# Designing a nanobody against a CASPASE and TPR Repeat-Associated C-terminal domain-containing protein

The residue to look at first is a tryptophan in a target loop, flanked by acidic side chains and close to a helix with a hydrophobic face. The target is a CASPASE and TPR Repeat-Associated C-terminal domain-containing protein from Micrococcaceae, possibly just one domain of it. Every structure and binding outcome here is a computed prediction, not a measurement.

Target sequence: MDNETTATEDRLRAMLENVRTATANTRQAMDSPGDENWVQDGESDAEYLRGIQRDTIARLEATARDIEALLAQRLDG

Starting nanobody (VHH): QLQLVESGGGLVQAGGSMRLSCAASRNIGNYLVGWHRQAPGKQRELVAKILRERPNYADSVKGRFTISRDNTKNTVYLQMNSLKVEDTAVYYCAARDILTLQDYWGQGTQVTVSS

In silico complex, binder last:
């Protein structure tokens, strides 16, 4: 295993760990209750924020699968 | 961590205009950003907020204040027109990370409206 191959794998694994951490943090935040500091005239952004959070998780999970596929491809090669 | 620095406050006569700026230390695309104000002896109140391109305003400032953002400069603005003495307060920029729900606050800038 040469230095270039190992460095690339190390970068991909670091990216995957960052993506997994971001996903976990977003899921934890979705369980948080609302906050009146950001309510204006009785309106809340809660439902809109949930949509953004769900879309973000979907993108992060897709990214993780892509990185996992790249790592699997390099190991088979 | 996100750092927020307000600028643009000062003294202005009633009926005048003033623009506040809030410079963020990093990209704010994933943040709900807003301006709160606190007059002496009163509770802090949310004046205006913007989430992506959707602004919202307190009834007391609708039609007079405009919030906007420039993502290329990581900056949020509050344009305040037709200022009234009751708009006198310390104005705070605040941001909420929409993914983690963590809040960040600036140190505030004084706006004083004289009659």
């Amino acid at each position: 295993m040469d230095n270039e191959t190992t460095a690339t794998e190390d970068r991909l694994r670091a990216m995957l760990e960052n993506v997994r951490t971001a996903t976990a943090n977003t899921r934890q935040a979705m369980d948080s209750p609302g906050d009146e500091n950001w309510v204006q005239d009785g309106e809340s952004d809660a439902e809109y924020l949930r949509g953004i959070q769900r879309d973000t998780i979907a993108r992060l999970e897709a990214t993780a699968r892509d990185i996992e596929a790249l790592l699997a491809q390099r190991l088979d090669g | 961590q996100l750092q927020l620095v307000e600028s643009g406050g000062g003294l202005v006569q009633a009926g005048g205009s003033m623009r506040l700026s809030c410079a963020a230390s990093r990209n704010i695309g994933n943040y709900l950003v807003g301006w709160h104000r606190q007059a002496p002896g009163k509770q802090r109140e949310l004046v205006a907020k913007i989430l992506r391109e959707r602004p919202n305003y307190a009834d007391s400032v609708k039609g007079r204040f405009t919030i906007s953002r420039d993502n290329t400069k990581n900056t949020v603005y509050l344009q305040m027109n037709s200022l009234k003495v009751e708009d006198t307060a310390v104005y705070y920029c605040a941001a909420r990370d929409i993914l983690t729900l963590q809040d960040y606050w600036g140190q505030g800038t004084q706006v004083t409206v004289s009659s």

Numbering runs sequentially along each chain, without an antibody scheme. At the start, target W38 is surrounded by binder L32, H36, L46, K49, A94 and R96, and hydrogen bonds to binder D103. CDR2 and CDR3 also cover the target helix carrying D45, Y48, L49 and I52. All substitutions are in the binder, and each candidate is compared with the baseline, the best design so far.

## 1. L51V and D103A

Together, L51V and D103A are predicted to be damaging. In the baseline, CDR2 L51 rests against target D45, Y48 and L49, while CDR3 D103 hydrogen bonds to target W38. Valine has less reach, and alanine gives up that bond, although it also removes a negative charge near target D35. The candidate has no reliable bound structure, and either loss could be responsible.

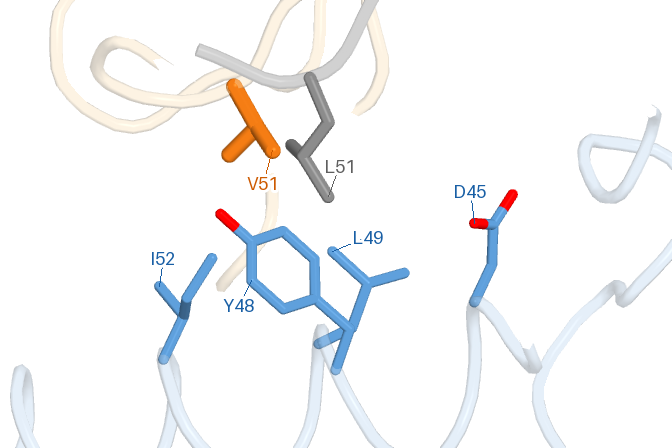
L51V beside target D45, Y48, L49 and I52, with the old side chain gray, the new one orange and target residues blue. These views use one predicted model apiece and draw its polar contacts as dashes; the text goes by what most predictions agree on, which may be fewer bonds.

## 2. R52Y and R54V

Predicted binding is reduced by R52Y and R54V in CDR2. The original arginines lie against target I52 and Y48, respectively. Their long, flexible chains may follow the helix surface better than a rigid ring and a short branch, but the new complex is too uncertain to confirm this.

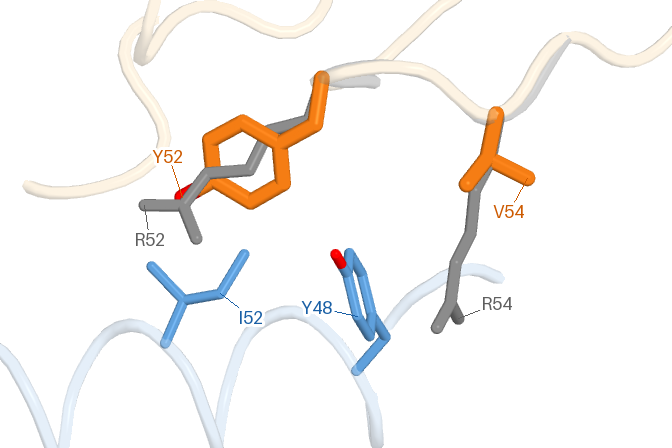
R52Y and R54V laid onto the earlier design's pose, near target Y48 and I52.

## 3. R96M

R96M in CDR3 is predicted to be neutral. Methionine keeps the arginine's contact with target D35 and W38 but loses the salt bridge to D35. Elsewhere, binder D103 and W105 pick up target N37, while binder V47 and D59 lose backbone hydrogen bonds to the loop. The salt bridge therefore looks dispensable, or at least replaceable. The starting design remains the baseline.

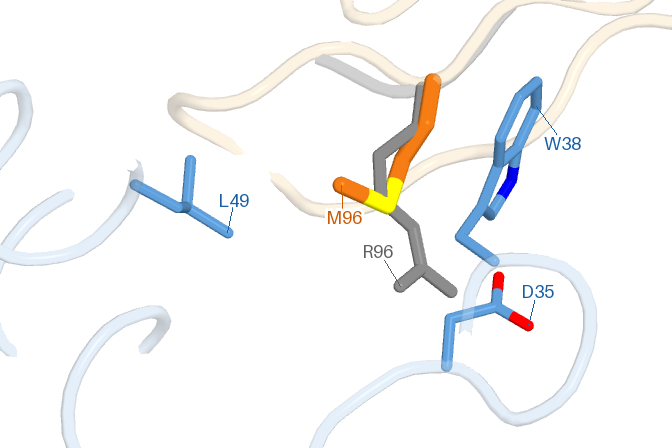
R96M with target D35, W38 and L49.

## 4. L99I and D103I

With L99I and D103I in CDR3, predicted affinity decreases. Binder L99 originally touches target T56, and isoleucine moves its branch closer to the backbone. At binder position 103, isoleucine cannot accept a side-chain hydrogen bond from target W38. No dependable binding mode emerges, though the loss of D103 is a plausible cause shared with candidate 1.

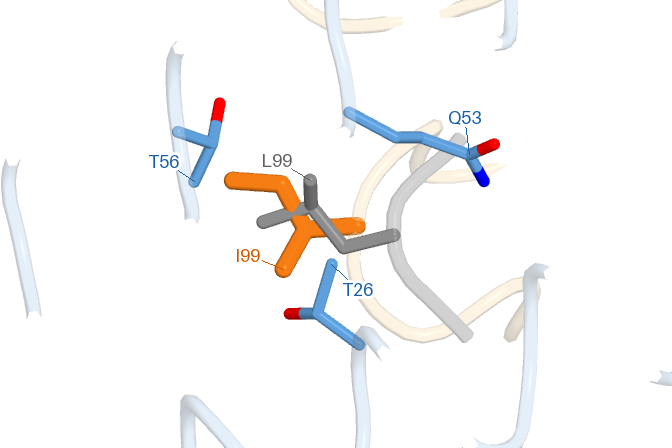
L99I near target T26, Q53 and T56.

## 5. K49H and R54D

The CDR2 pair K49H and R54D is predicted to diminish binding. Binder K49 normally lies along target W38, hydrogen bonds to its backbone and forms a salt bridge with target D45. Histidine is shorter and mostly uncharged, while aspartate replaces the arginine beside target Y48. The candidate cannot be placed with confidence, but a more negative CDR2 probably suits this acidic patch poorly.

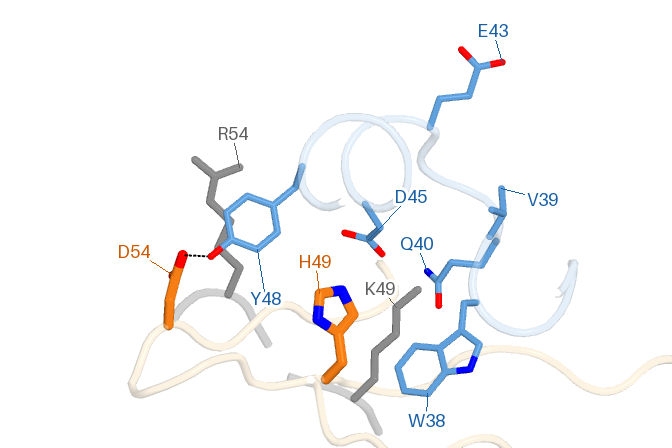
K49H and R54D among target W38, V39, Q40, E43, D45 and Y48.

## 6. L101N

L101N in CDR3 is predicted to be beneficial. Both side chains touch target A29, so the contact changes lie elsewhere. Binder L99 gains a backbone-to-backbone hydrogen bond with target T26, and binder L51 reaches target I52. The backbone bonds from binder V47 and D59 to target Q40 and D41 disappear. A smaller, polar residue may let CDR3 settle more closely against the target. L101N is carried forward into the baseline.

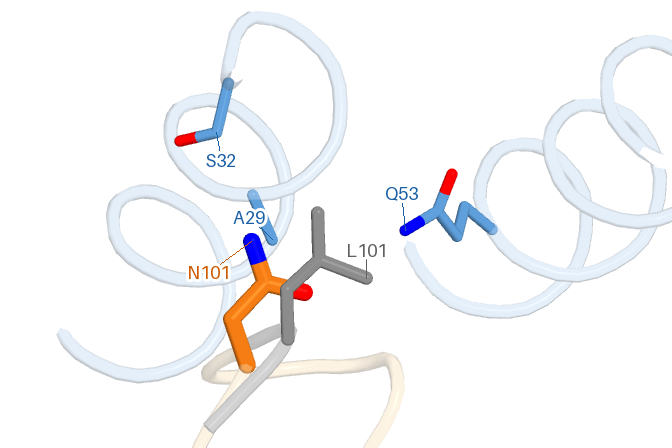
L101N alongside target A29, S32 and Q53.

## 7. R52G and E53D

Predicted affinity decreases sharply with R52G and E53D. In the baseline, binder R52 covers target Y48 and I52 despite the nearby positive charge of target R59, and binder E53 only grazes Y48. Glycine removes that cover and makes CDR2 more flexible. This seems the likelier cause, but there is no trustworthy structure and the substitutions are not tested apart.

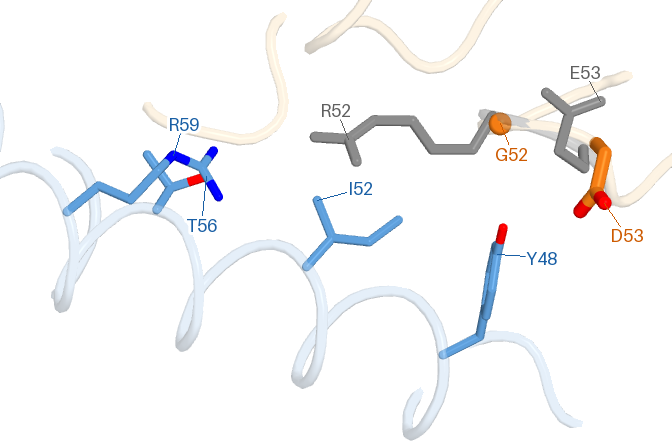
R52G and E53D superimposed on the earlier design's pose, with target Y48, I52, T56 and R59.

## 8. Y57L, N101L and Q102E

Combining Y57L, N101L and Q102E is predicted to be strongly deleterious. In the baseline, binder Y57 brushes target Q40, binder N101 meets target A29, and binder Q102 has no stable partner. The candidate finds no convincing placement. N101L undoes the gain of candidate 6, which probably accounts for part of the drop, but these sparse contacts do not explain its size.

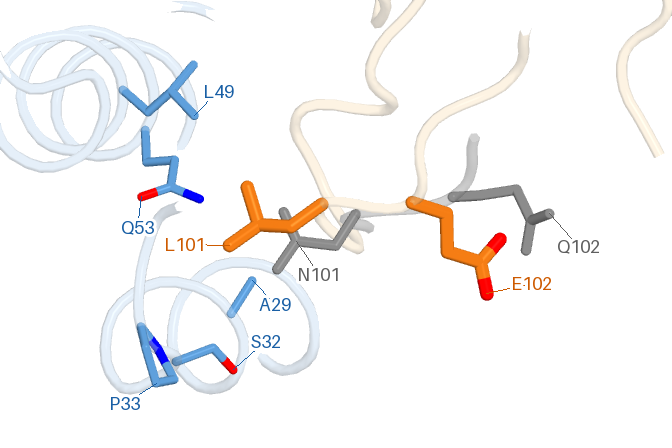
N101L and Q102E near target A29, S32, P33, L49 and Q53.

## 9. R54Y, Y57L and L99F

Predicted binding is essentially unchanged by R54Y, Y57L and L99F. Binder Y54 keeps the contact with target Y48 but gives up the salt bridge that R54 now makes to target D45. Binder L57 forms a backbone hydrogen bond with target Q40. Binder F99 retains the backbone bond to target T26, while its side chain leaves T26 and spreads over target I52, Q53 and T56.

Gains and losses may cancel here, and the added hydrophobic bulk brings no net advantage. None of these substitutions is kept.

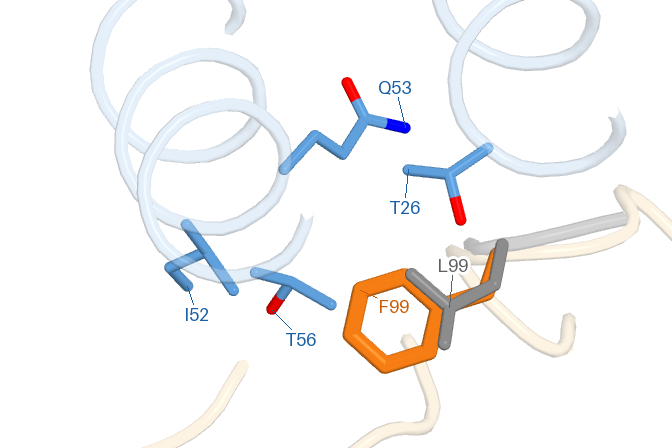
L99F with target T26, I52, Q53 and T56.

## 10. L51F and I98L

L51F with I98L is predicted to diminish binding severely. Binder L51 and I98 converge from CDR2 and CDR3 on target L49 and I52, and I98 also makes a backbone hydrogen bond to target Q53. Both replacements are hydrophobic, yet no well-defined complex results. This suggests that shape matters here: the larger ring, the relocated branch or both may spoil the fit.

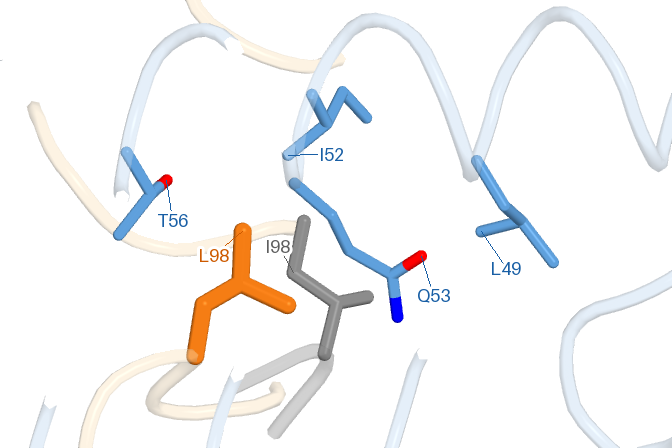
I98L beside target L49, I52, Q53 and T56.

## 11. R54N and I98D

R54N and I98D together are predicted to be highly damaging. Asparagine lacks the charge and reach that binder R54 offers target D45 and Y48. Aspartate at binder position 98 would press a carboxylate against target L49 and I52, where shedding water is costly. Both explanations are inferences from the baseline, since the candidate's binding mode is unresolved.

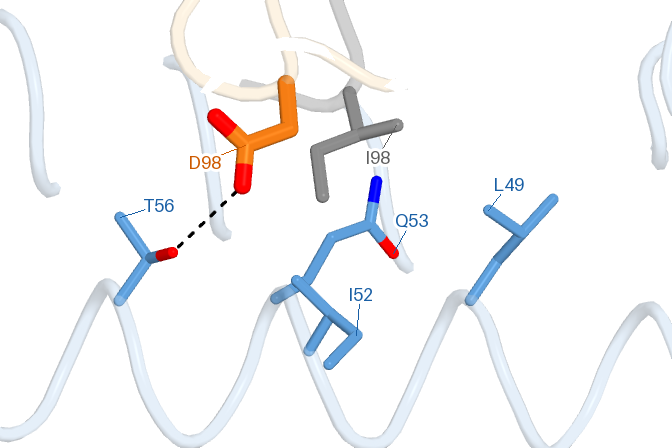
I98D with target L49, I52, Q53 and T56.

## 12. N30F and L32I

Predicted affinity increases with N30F and L32I in CDR1. Binder N30 only skims target T56, whereas phenylalanine lies against target I52 and extends the hydrophobic cover on the helix. Binder I32 contacts target W38, as the leucine does. The new aromatic contact is an appealing explanation, but a better fit around the tryptophan could also contribute. Both substitutions join the baseline.

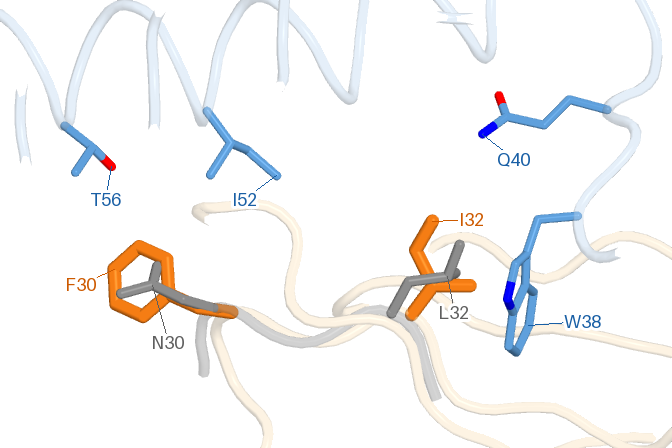
L32I and N30F near target W38, Q40, I52 and T56.

## 13. N56V, L99N and Q102D

The set N56V, L99N and Q102D is predicted to boost binding. In CDR2, N56V trades a hydrogen bond to target D45 for contact with target D41. In CDR3, L99N gives up target T56 and settles against target T26, adding a hydrogen bond to the existing backbone one. Binder position 102 still has no lasting contact.

Asparagine's amide is a natural partner for threonine, although its contribution cannot be separated from the others. All three substitutions are carried forward.

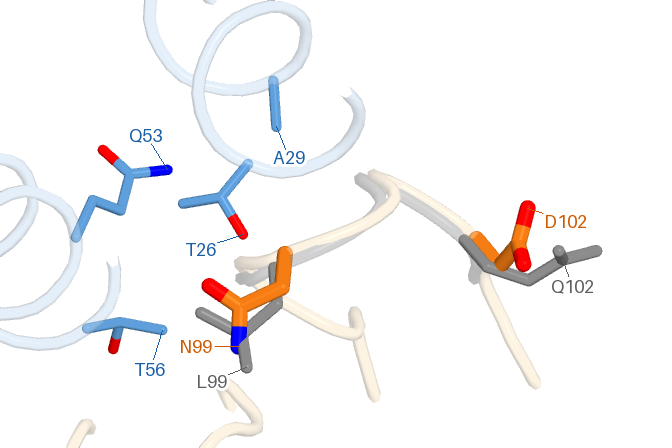
L99N and Q102D alongside target T26, A29, Q53 and T56.

## 14. F30V, K49D and V56H

With F30V, K49D and V56H, predicted binding is greatly reduced. Binder V30 hardly reaches target I52. Binder D49 still touches target W38 and bonds to the backbone of target V39, but the charge reversal ends the salt bridge with target D45. Binder N99 also loses its added hydrogen bond to target T26.

There are gains, including hydrogen bonds from binder H56 to target D45 and from binder R54 to the backbone of target S44. They apparently cannot offset the lost charge pairing and hydrophobic cover.

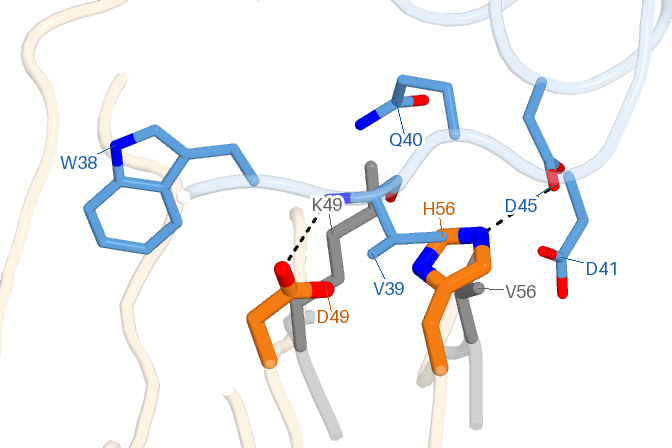
K49D and V56H among target W38, V39, Q40, D41 and D45.

## 15. L51I and R54I

Introducing L51I and R54I is predicted to be strongly deleterious. Baseline L51 fits among target Y48, L49 and I52. Binder R54 lies along target Y48, hydrogen bonds to target S44 and pairs with target D45. Isoleucine changes the branching at the first position and removes the polar group at the second. Either might disrupt CDR2's fit, and the modelled complex is too uncertain to say which.

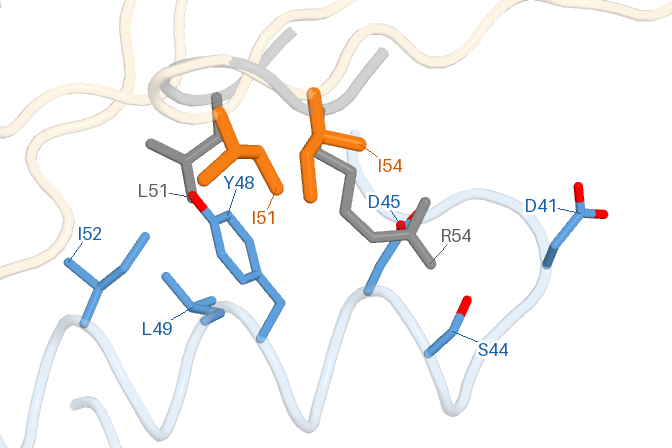
L51I and R54I with target D41, S44, D45, Y48, L49 and I52.

## 16. D103E

On its own, D103E causes a large decrease in predicted affinity. Glutamate stays near the like charge of target D35 but loses the hydrogen bond to target W38. The nanobody shifts: its H36 releases target N37 and W38, and its K49 loses the bond to the backbone of target V39. A new contact between binder V56 and target W38 does not compensate. Since the charge is the same, aspartate's shorter length probably matters for seating the loop.

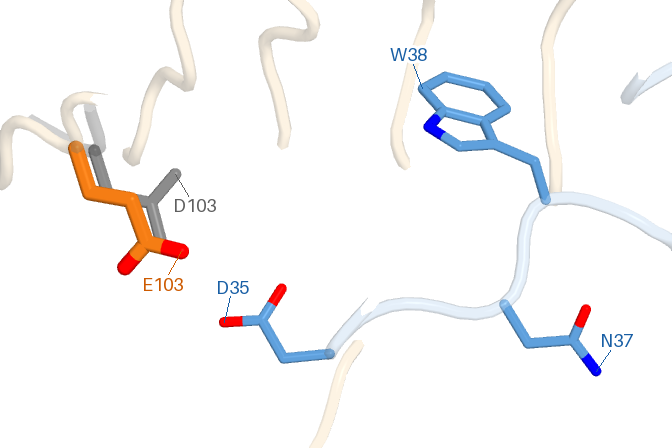
D103E beside target D35, N37 and W38.

## The resulting design

The overall best is candidate 13, which carries N30F, L32I, N56V, L99N, L101N and Q102D. Its predicted binding is much improved over the start, and its interface is modelled with moderate confidence.

Final sequence: QLQLVESGGGLVQAGGSMRLSCAASRNIGFYIVGWHRQAPGKQRELVAKILRERPVYADSVKGRFTISRDNTKNTVYLQMNSLKVEDTAVYYCAARDINTNDDYWGQGTQVTVSS

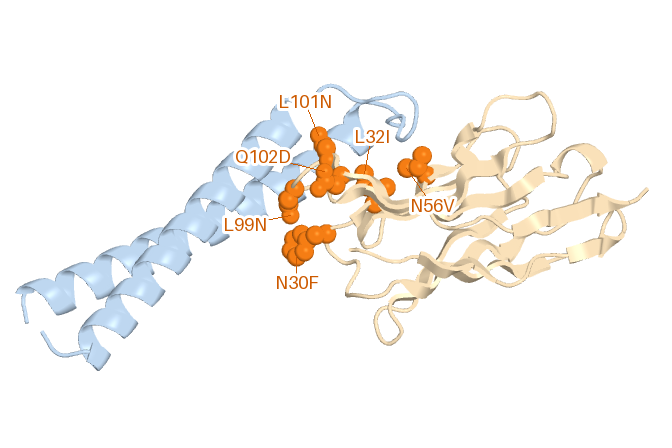
The whole final complex, with the target pale blue, the binder pale orange and side chains that differ from the start as orange spheres.

## What this target wants from a binder

Around target W38, the predictions favor a pocket of binder I32, H36, L46, K49, A94 and R96, completed by a hydrogen bond from aspartate at 103. That aspartate has the clearest evidence, since even glutamate is predicted to be very damaging. Position 96 also accepts methionine.

Over target Y48, L49 and I52, they favor closely fitted hydrophobic cover from binder F30, L51 and I98, plus the long chain of R52. Near target D45, they favor positive charge from binder K49 and R54, although tyrosine at 54 is tolerated in one combination. Near target T26 and A29, the preferred design has small, polar asparagines at binder positions 99 and 101.

The predictions disfavor acidic residues at binder positions 49, 54 and 98, reshaping L51, stripping the side chain from R52 and replacing D103. Most of these warnings come from combined substitutions, so they identify sensitive regions more firmly than individual culprits.